The starting design is a 112-residue nanobody that sits against a mostly helical face of a PilT protein domain protein from Bacillota. All structures and binding outcomes here are computed predictions, not measurements.

Target sequence: MKILIDTNIILDVLLNRRPFVEKSARLFELAEKEKLEAFITSNSVTDIVYILRKAYRMEEIRNYLLIMFGFIKILNVAANDVVSALKMDVKDFEDAIIMQCAKQNGMDIIVSRNKKDFAGSPVKCLTVDEWYNEYCSNY

Starting nanobody: EVQLVESGGGLVQAGGSLRLSCVASGIEKIGYFLAWYRQPPGNERDWVATIMFSRTQQADSVKGRFTVSRDNAKNTLYLQMNSLEPEDTATYYCWDILKRIWGQGTLVTVSS

A model of the two together, with the target as the first chain:
Amino acid sequence: MKILIDTNIILDVLLNRRPFVEKSARLFELAEKEKLEAFITSNSVTDIVYILRKAYRMEEIRNYLLIMFGFIKILNVAANDVVSALKMDVKDFEDAIIMQCAKQNGMDIIVSRNKKDFAGSPVKCLTVDEWYNEYCSNY
Amino acid sequence: EVQLVESGGGLVQAGGSLRLSCVASGIEKIGYFLAWYRQPPGNERDWVATIMFSRTQQADSVKGRFTVSRDNAKNTLYLQMNSLEPEDTATYYCWDILKRIWGQGTLVTVSS
């Protein structure tokens, strides 16, 4: 199963954001055990670093993210993905990029904290709770 | 409330070895996202090593000398410290990344 996650799934874990942290950490455990493939878009990493600087030193951010990206794969955002996302009738441009990349890279689902942002997505979107309840018992 | 307790610190001569341990209090399991930090006398806490599940990384200053590991059966985080140098003198802390809790600290003193 190929899962594209948004920035919040990583931030929830590294900033201990309740109530989301435990189920997001379970997703990462399954990815580390190779029971699923977890992905994030490259532009999301920039946002993650920016937010983490408020809580961590840059050395810490580097070490944590380099370990995590050993089991979370980073997807390229190509120029044509940006152009295609701009043509989509989607309010949040970052979400349009995620939808476009999920489609172009054959993702099975998108996991996000707020699935309302992904209304009309060509790839099924679940909250982390919905993913946990629907798929986590299979592992 | 989960508490982390370090042990294994002490006085050691340069070139020597120590193994530090960190356990969670009571019946709690130690987490999977853990780090070791150290605070040299009169200085800020510095990152030493991180373990997430089975994956590890060490600071450049200790790479090749220190090894972080986790024993699930004993519910214990370890830091194996070899080829100790006087610059390694510090209070060592374990840090639970997800819960954002520090241990109490264990003092390591390396004499020349």

Numbering runs sequentially along each chain and follows no antibody scheme. In the binder's CDR2, Thr50 and Met52 rest on target Tyr64 and Ile67, Phe53 lies among Phe28, Glu29, Glu32 and Phe71, and Ser54 and Arg55 make polar contacts with Glu32. Phe33 of CDR1 meets target Val13 and Phe28, while CDR3 reaches Val13, Asn16, Tyr56 and Tyr64. Framework residues Tyr37, Asp46 and Trp47 cover the target from Arg57 to Tyr64. This design is the first parent sequence, and each variant is built on the best sequence so far.

With T50F/F53R in place, the target is predicted to be engaged less well than by the parent sequence. Binder Phe50 still touches target Tyr64 and Ile67, but Arg53 leaves Phe28 and Phe71 to sit against Glu32 and Lys33. Binder Tyr32 picks up part of the vacated surface. Lost aromatic packing is a plausible cost, though either replacement could be responsible.

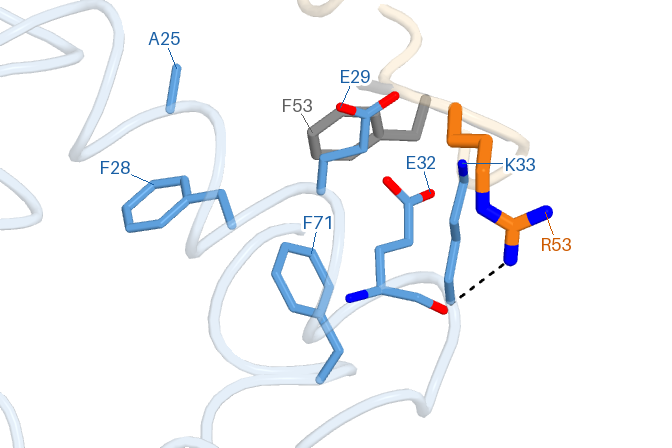
F53R is shown with the old side chain in gray, the new one in orange, and target residues including Phe28, Glu32, Lys33 and Phe71 in blue. Here and below, any dashes link polar atoms that lie close in one sampled model; a bond that most other predictions lack is treated as absent in the text.

What the F33Y/F53I variant does to predicted binding is reduce it sharply. In the parent sequence, both binder phenylalanines touch target Phe28. The variant has no reliable pose, so we can only infer that an added hydroxyl, a missing ring or both suit this patch poorly.

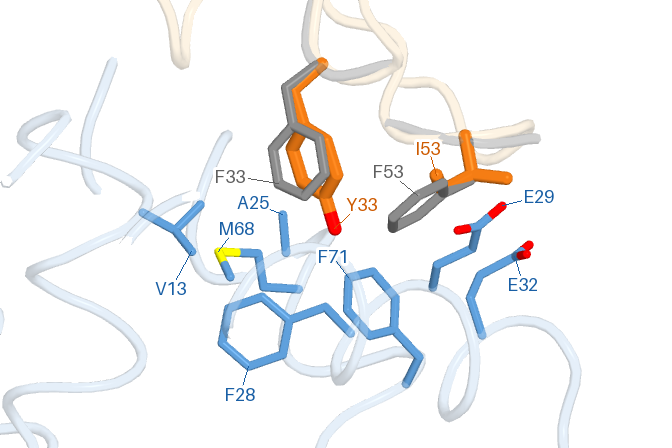
F33Y/F53I is laid onto the parent's pose, near target Val13, Phe28 and Phe71.

Where M52V/F53K is made, computed affinity falls steeply, and the binder cannot be placed with confidence. Valine is shorter than the methionine that reaches target Tyr64, Ile67 and Met68, and lysine puts a charge where a ring meets Phe28 and Phe71. Either could weaken nonpolar packing.

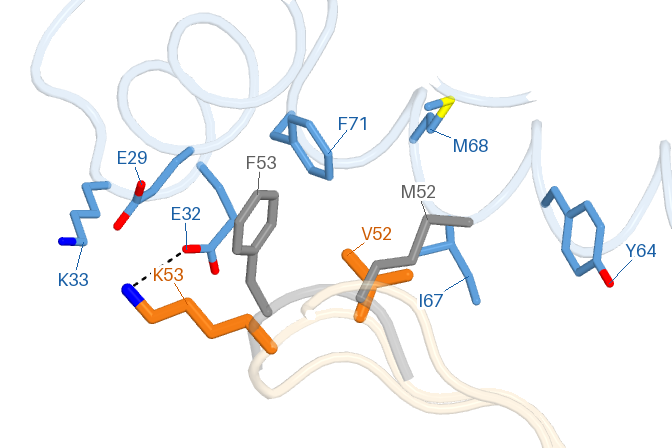
M52V/F53K appears with target Glu32, Tyr64, Ile67, Met68 and Phe71.

Next to the parent sequence, F53I/R100K is expected to bind far worse. Lysine keeps the charge of binder Arg100 but may not reproduce its hydrogen bond to target Tyr56, and the ring at position 53 is again absent. No dependable pose emerges to show what is lost.

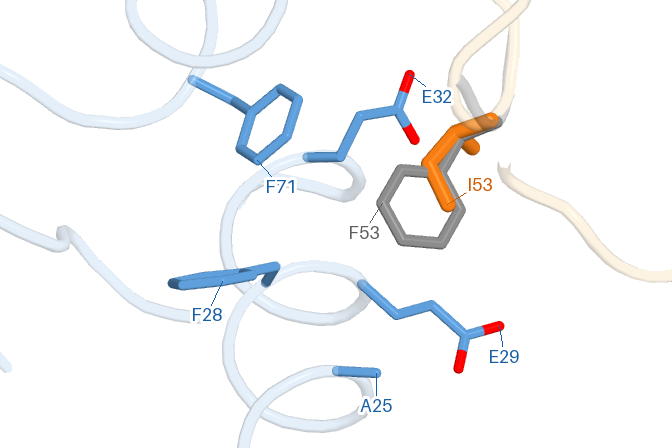
F53I is overlaid on the parent's pose beside target Phe28, Glu29, Glu32 and Phe71.

The F53N/I97M replacements greatly reduce predicted affinity and leave the pose uncertain. Small, polar asparagine seems a poor substitute for a ring lying against two target phenylalanines. Methionine also changes the shape that binder Ile97 presents to target Tyr64, so the blame cannot be divided.

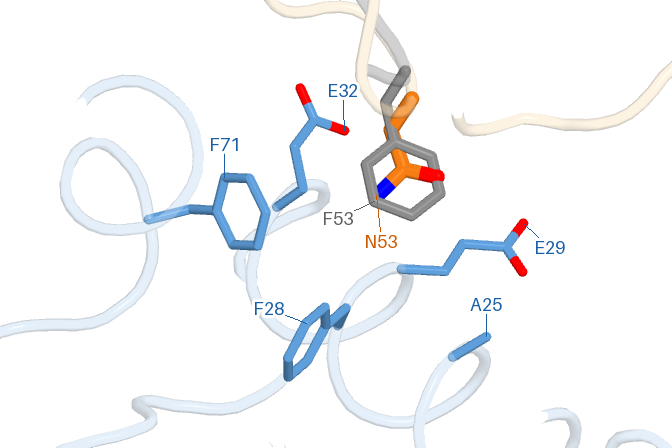
F53N is shown with target Phe28, Glu29, Glu32 and Phe71.

Against the target, the F53D/S54D form is predicted to perform far worse than the parent sequence. Both original side chains contact target Glu32, the serine through a hydrogen bond. Two aspartates would probably be repelled there, although there is no trustworthy pose to confirm it.

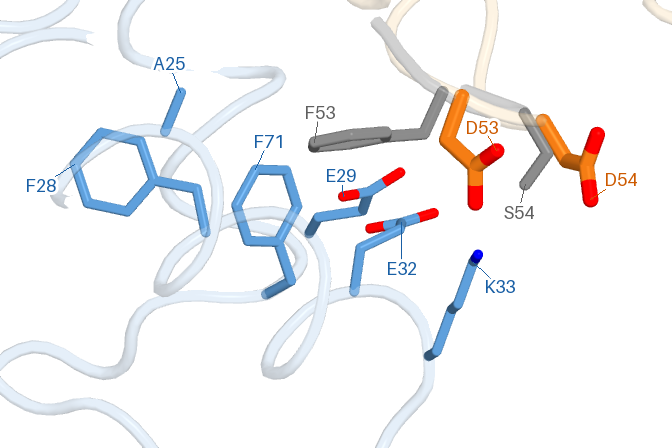
F53D/S54D is drawn with target Phe28, Glu29, Glu32 and Lys33.

With S54Y/L98Y in place, modelled binding is weaker than the parent's. Binder Tyr54 rests on target Glu32 and hydrogen-bonds to it through the backbone. Tyr98 touches target Asn16 but loses the leucine's backbone bond there and its packing on Val13. The pose shifts and binder Tyr37 lets go of target Glu60 and Tyr64, suggesting that the extra bulk is awkward to accommodate.

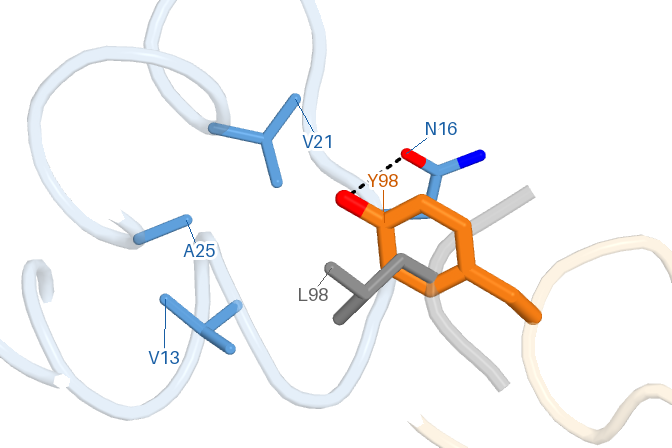
L98Y is shown with target Val13, Asn16, Val21 and Ala25.

The effect of F53I/Q57K on predicted binding is a large reduction. Binder Ile53 keeps target Phe28 and Glu29 but no longer reaches Glu32 or Phe71. Lys57 finds no lasting partner, whereas the glutamine lies on target Asn63 and Ile67. Both replacements thin the CDR2 contacts, which may explain the loss.

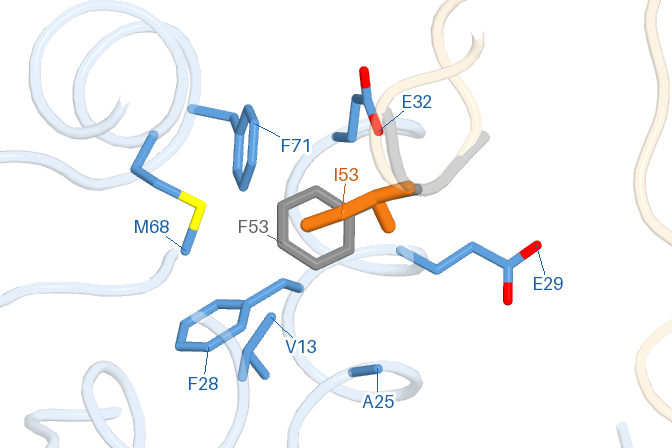
F53I is shown near target Phe28, Glu29 and Phe71, with the parent laid onto the variant's pose.

Where S54L/L98F is made, expected affinity drops a long way, and no convincing pose is found. Leucine lacks the hydroxyl that binder Ser54 offers target Glu32. Phenylalanine, like tyrosine before it, may fit poorly where binder Leu98 meets target Val13.

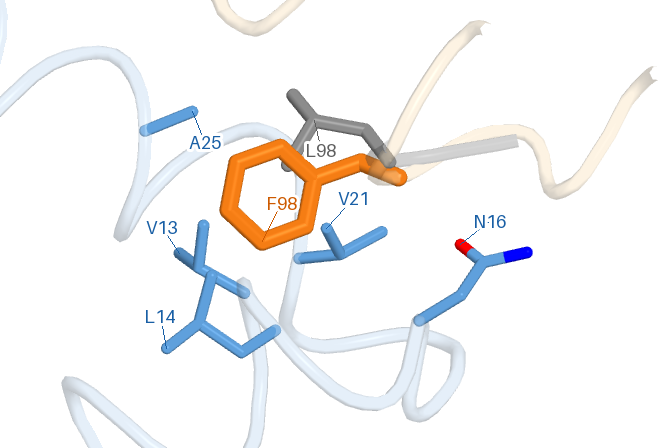
L98F is laid onto the parent's pose among target Val13, Leu14, Asn16 and Val21.

Compared with the parent sequence, M52I/Q58E is predicted to bind far better. Binder Ile52 keeps target Tyr64 and Ile67 but gives up Met68, and position 58 has no steady partner before or after. Binder Phe33 and Leu98 gain target Leu14, and Arg100 bonds to the backbone of Ala55, while binder Tyr37 loses its contacts. The stiffer, branched isoleucine may seat the loops differently, but the local contacts do not explain so large a gain. This variant becomes the parent sequence.

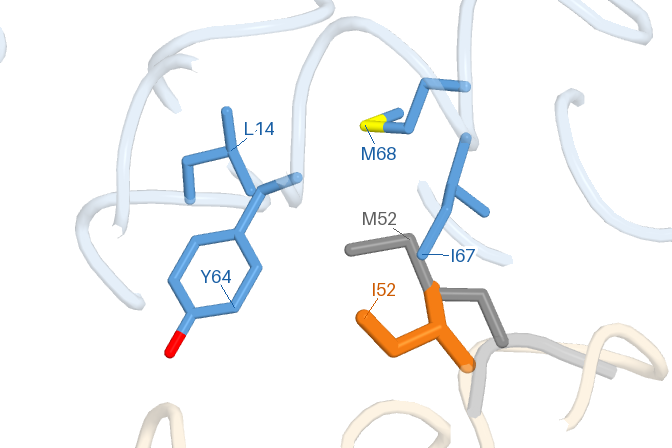
M52I is shown with target Leu14, Tyr64, Ile67 and Met68.

The S54D/I97M replacements strongly reduce computed affinity. Binder Asp54 trades the serine's hydrogen bonds to target Glu32 for a close approach of two negative charges. Met97 stays on target Tyr64, as isoleucine does, and binder Phe33 and Ile52 lose some packing. Repulsion is the likelier cause, though it is not tested alone.

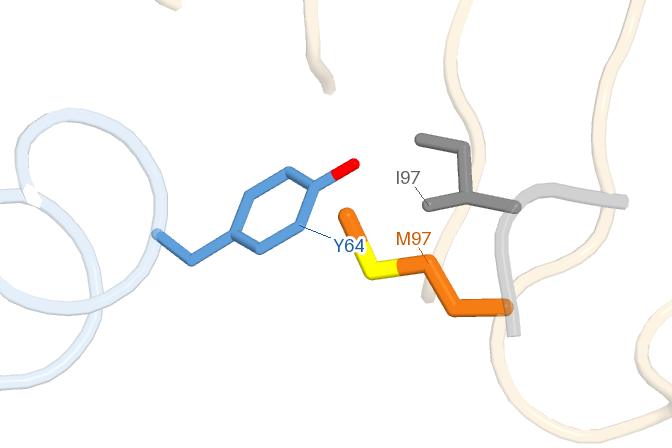
I97M is drawn beside target Tyr64.

The T56S/Q57R form is predicted to perform better than the parent sequence. Binder Ser56 only grazes target Ile67, where threonine makes no steady contact. Binder Arg57 preserves the glutamine's hydrogen bond to target Asn63 and its contact with Ile67, and adds packing on Asn63 and Leu66. Arginine's long stem and flat hydrogen-bonding tip may suit this helix in a way the earlier lysine does not. Both replacements are carried forward.

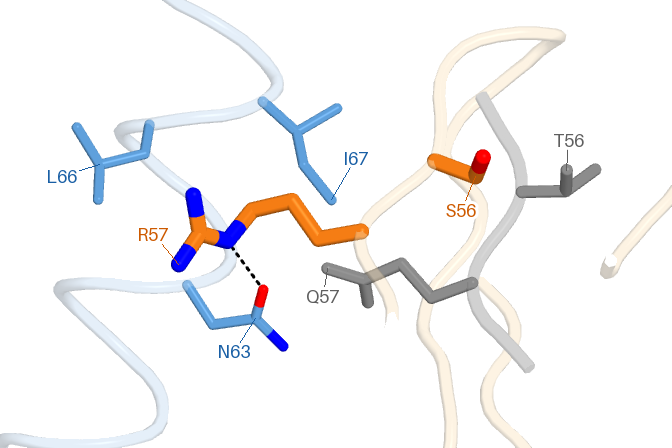
T56S/Q57R appears with target Asn63, Leu66 and Ile67.

With K99L/R100W in place, predicted engagement of the target improves on the parent's. Binder position 99 exchanges a glancing contact with target Asn16 for one with Arg18. Trp100 gives up the arginine's bond to target Ala55 and lies against Leu15 and Asn16, where its broad ring plausibly buries more surface. Binder Tyr37 also regains target Glu60 and Tyr64, although some other contacts go. This pair joins the parent sequence.

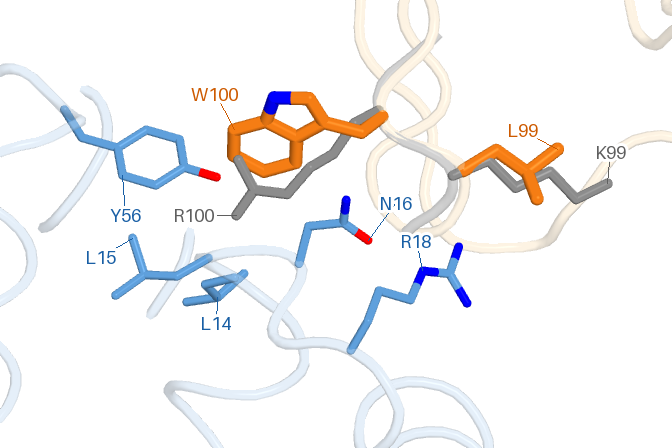
K99L/R100W is shown near target Leu15, Asn16 and Arg18, with the parent laid onto the variant's pose.

What R57D/E58D does to modelled binding is weaken it greatly. Binder Asp57 keeps only target Ile67, losing Leu66 and the hydrogen bond to Asn63. Asp58 loses the glutamate's faint touch on that same asparagine. Aspartate is probably too short to do the arginine's work, and it adds negative charge near an acidic stretch of the target.

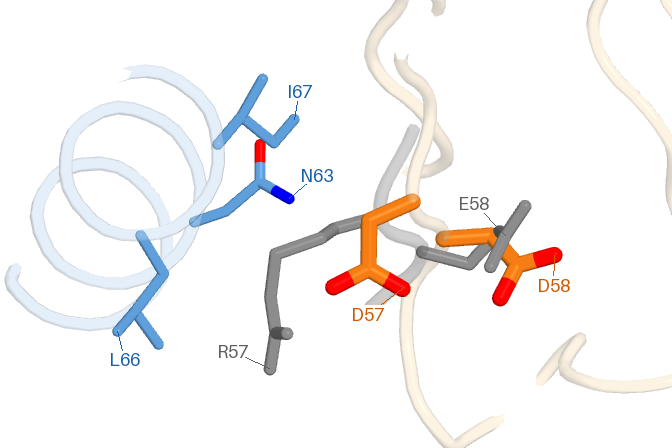
R57D/E58D is drawn with target Asn63, Leu66 and Ile67.

Where F33I/T50Q is made, predicted affinity falls well below the parent's, a large loss. Binder Gln50 keeps the threonine's contacts with target Tyr64 and Ile67. Ile33, however, scarcely reaches target Val13, which the phenylalanine packs against, and binder Leu98 loses Val13 too. Poorer coverage of that nonpolar spot is a reasonable explanation, though the larger glutamine may contribute.

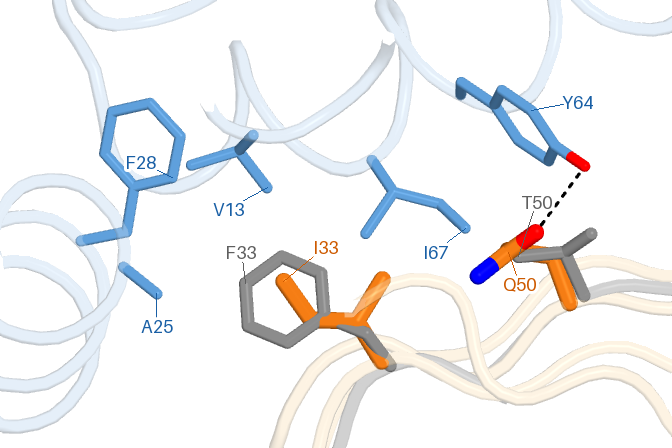
F33I/T50Q is shown with target Val13, Phe28, Tyr64 and Ile67.

The best design overall carries M52I/T56S/Q57R/Q58E/K99L/R100W. It is predicted to bind far better than the starting nanobody, and its interface is modelled with confidence.

Final sequence: EVQLVESGGGLVQAGGSLRLSCVASGIEKIGYFLAWYRQPPGNERDWVATIIFSRSREADSVKGRFTVSRDNAKNTLYLQMNSLEPEDTATYYCWDILLWIWGQGTLVTVSS

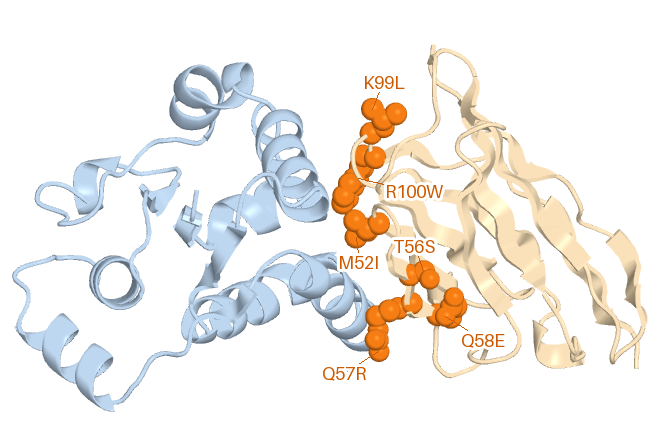
The whole final complex shows the target in pale blue and the binder in pale orange, with side chains that differ from the start as orange spheres.

The predictions favor a binder that covers this target's nonpolar patches with closely fitting side chains. Because the replacements come in pairs, each single-position preference is an inference. In CDR2, the favored arrangement is Phe53 against target Phe28 and Phe71, a branched Ile52 on Ile67 and Phe71, a small Thr50 bonding to Tyr64, and a long Arg57 lying along Asn63, Leu66 and Ile67. Elsewhere, it is binder Phe33 and Leu98 over target Val13, and a broad aromatic Trp100 against Leu15 and Asn16. The unchanged framework supports these loops, with Tyr37 and Trp47 on target Glu60 and Tyr64, and Glu44 and Asp46 forming salt bridges with the target's own Arg57.

The predictions argue most consistently against replacing binder Phe53, since every variant that does so fares worse. They also disfavor aspartate or bulky residues at binder position 54 beside target Glu32, aspartate or lysine at 57, aromatic rings at 98, and tyrosine or isoleucine at 33.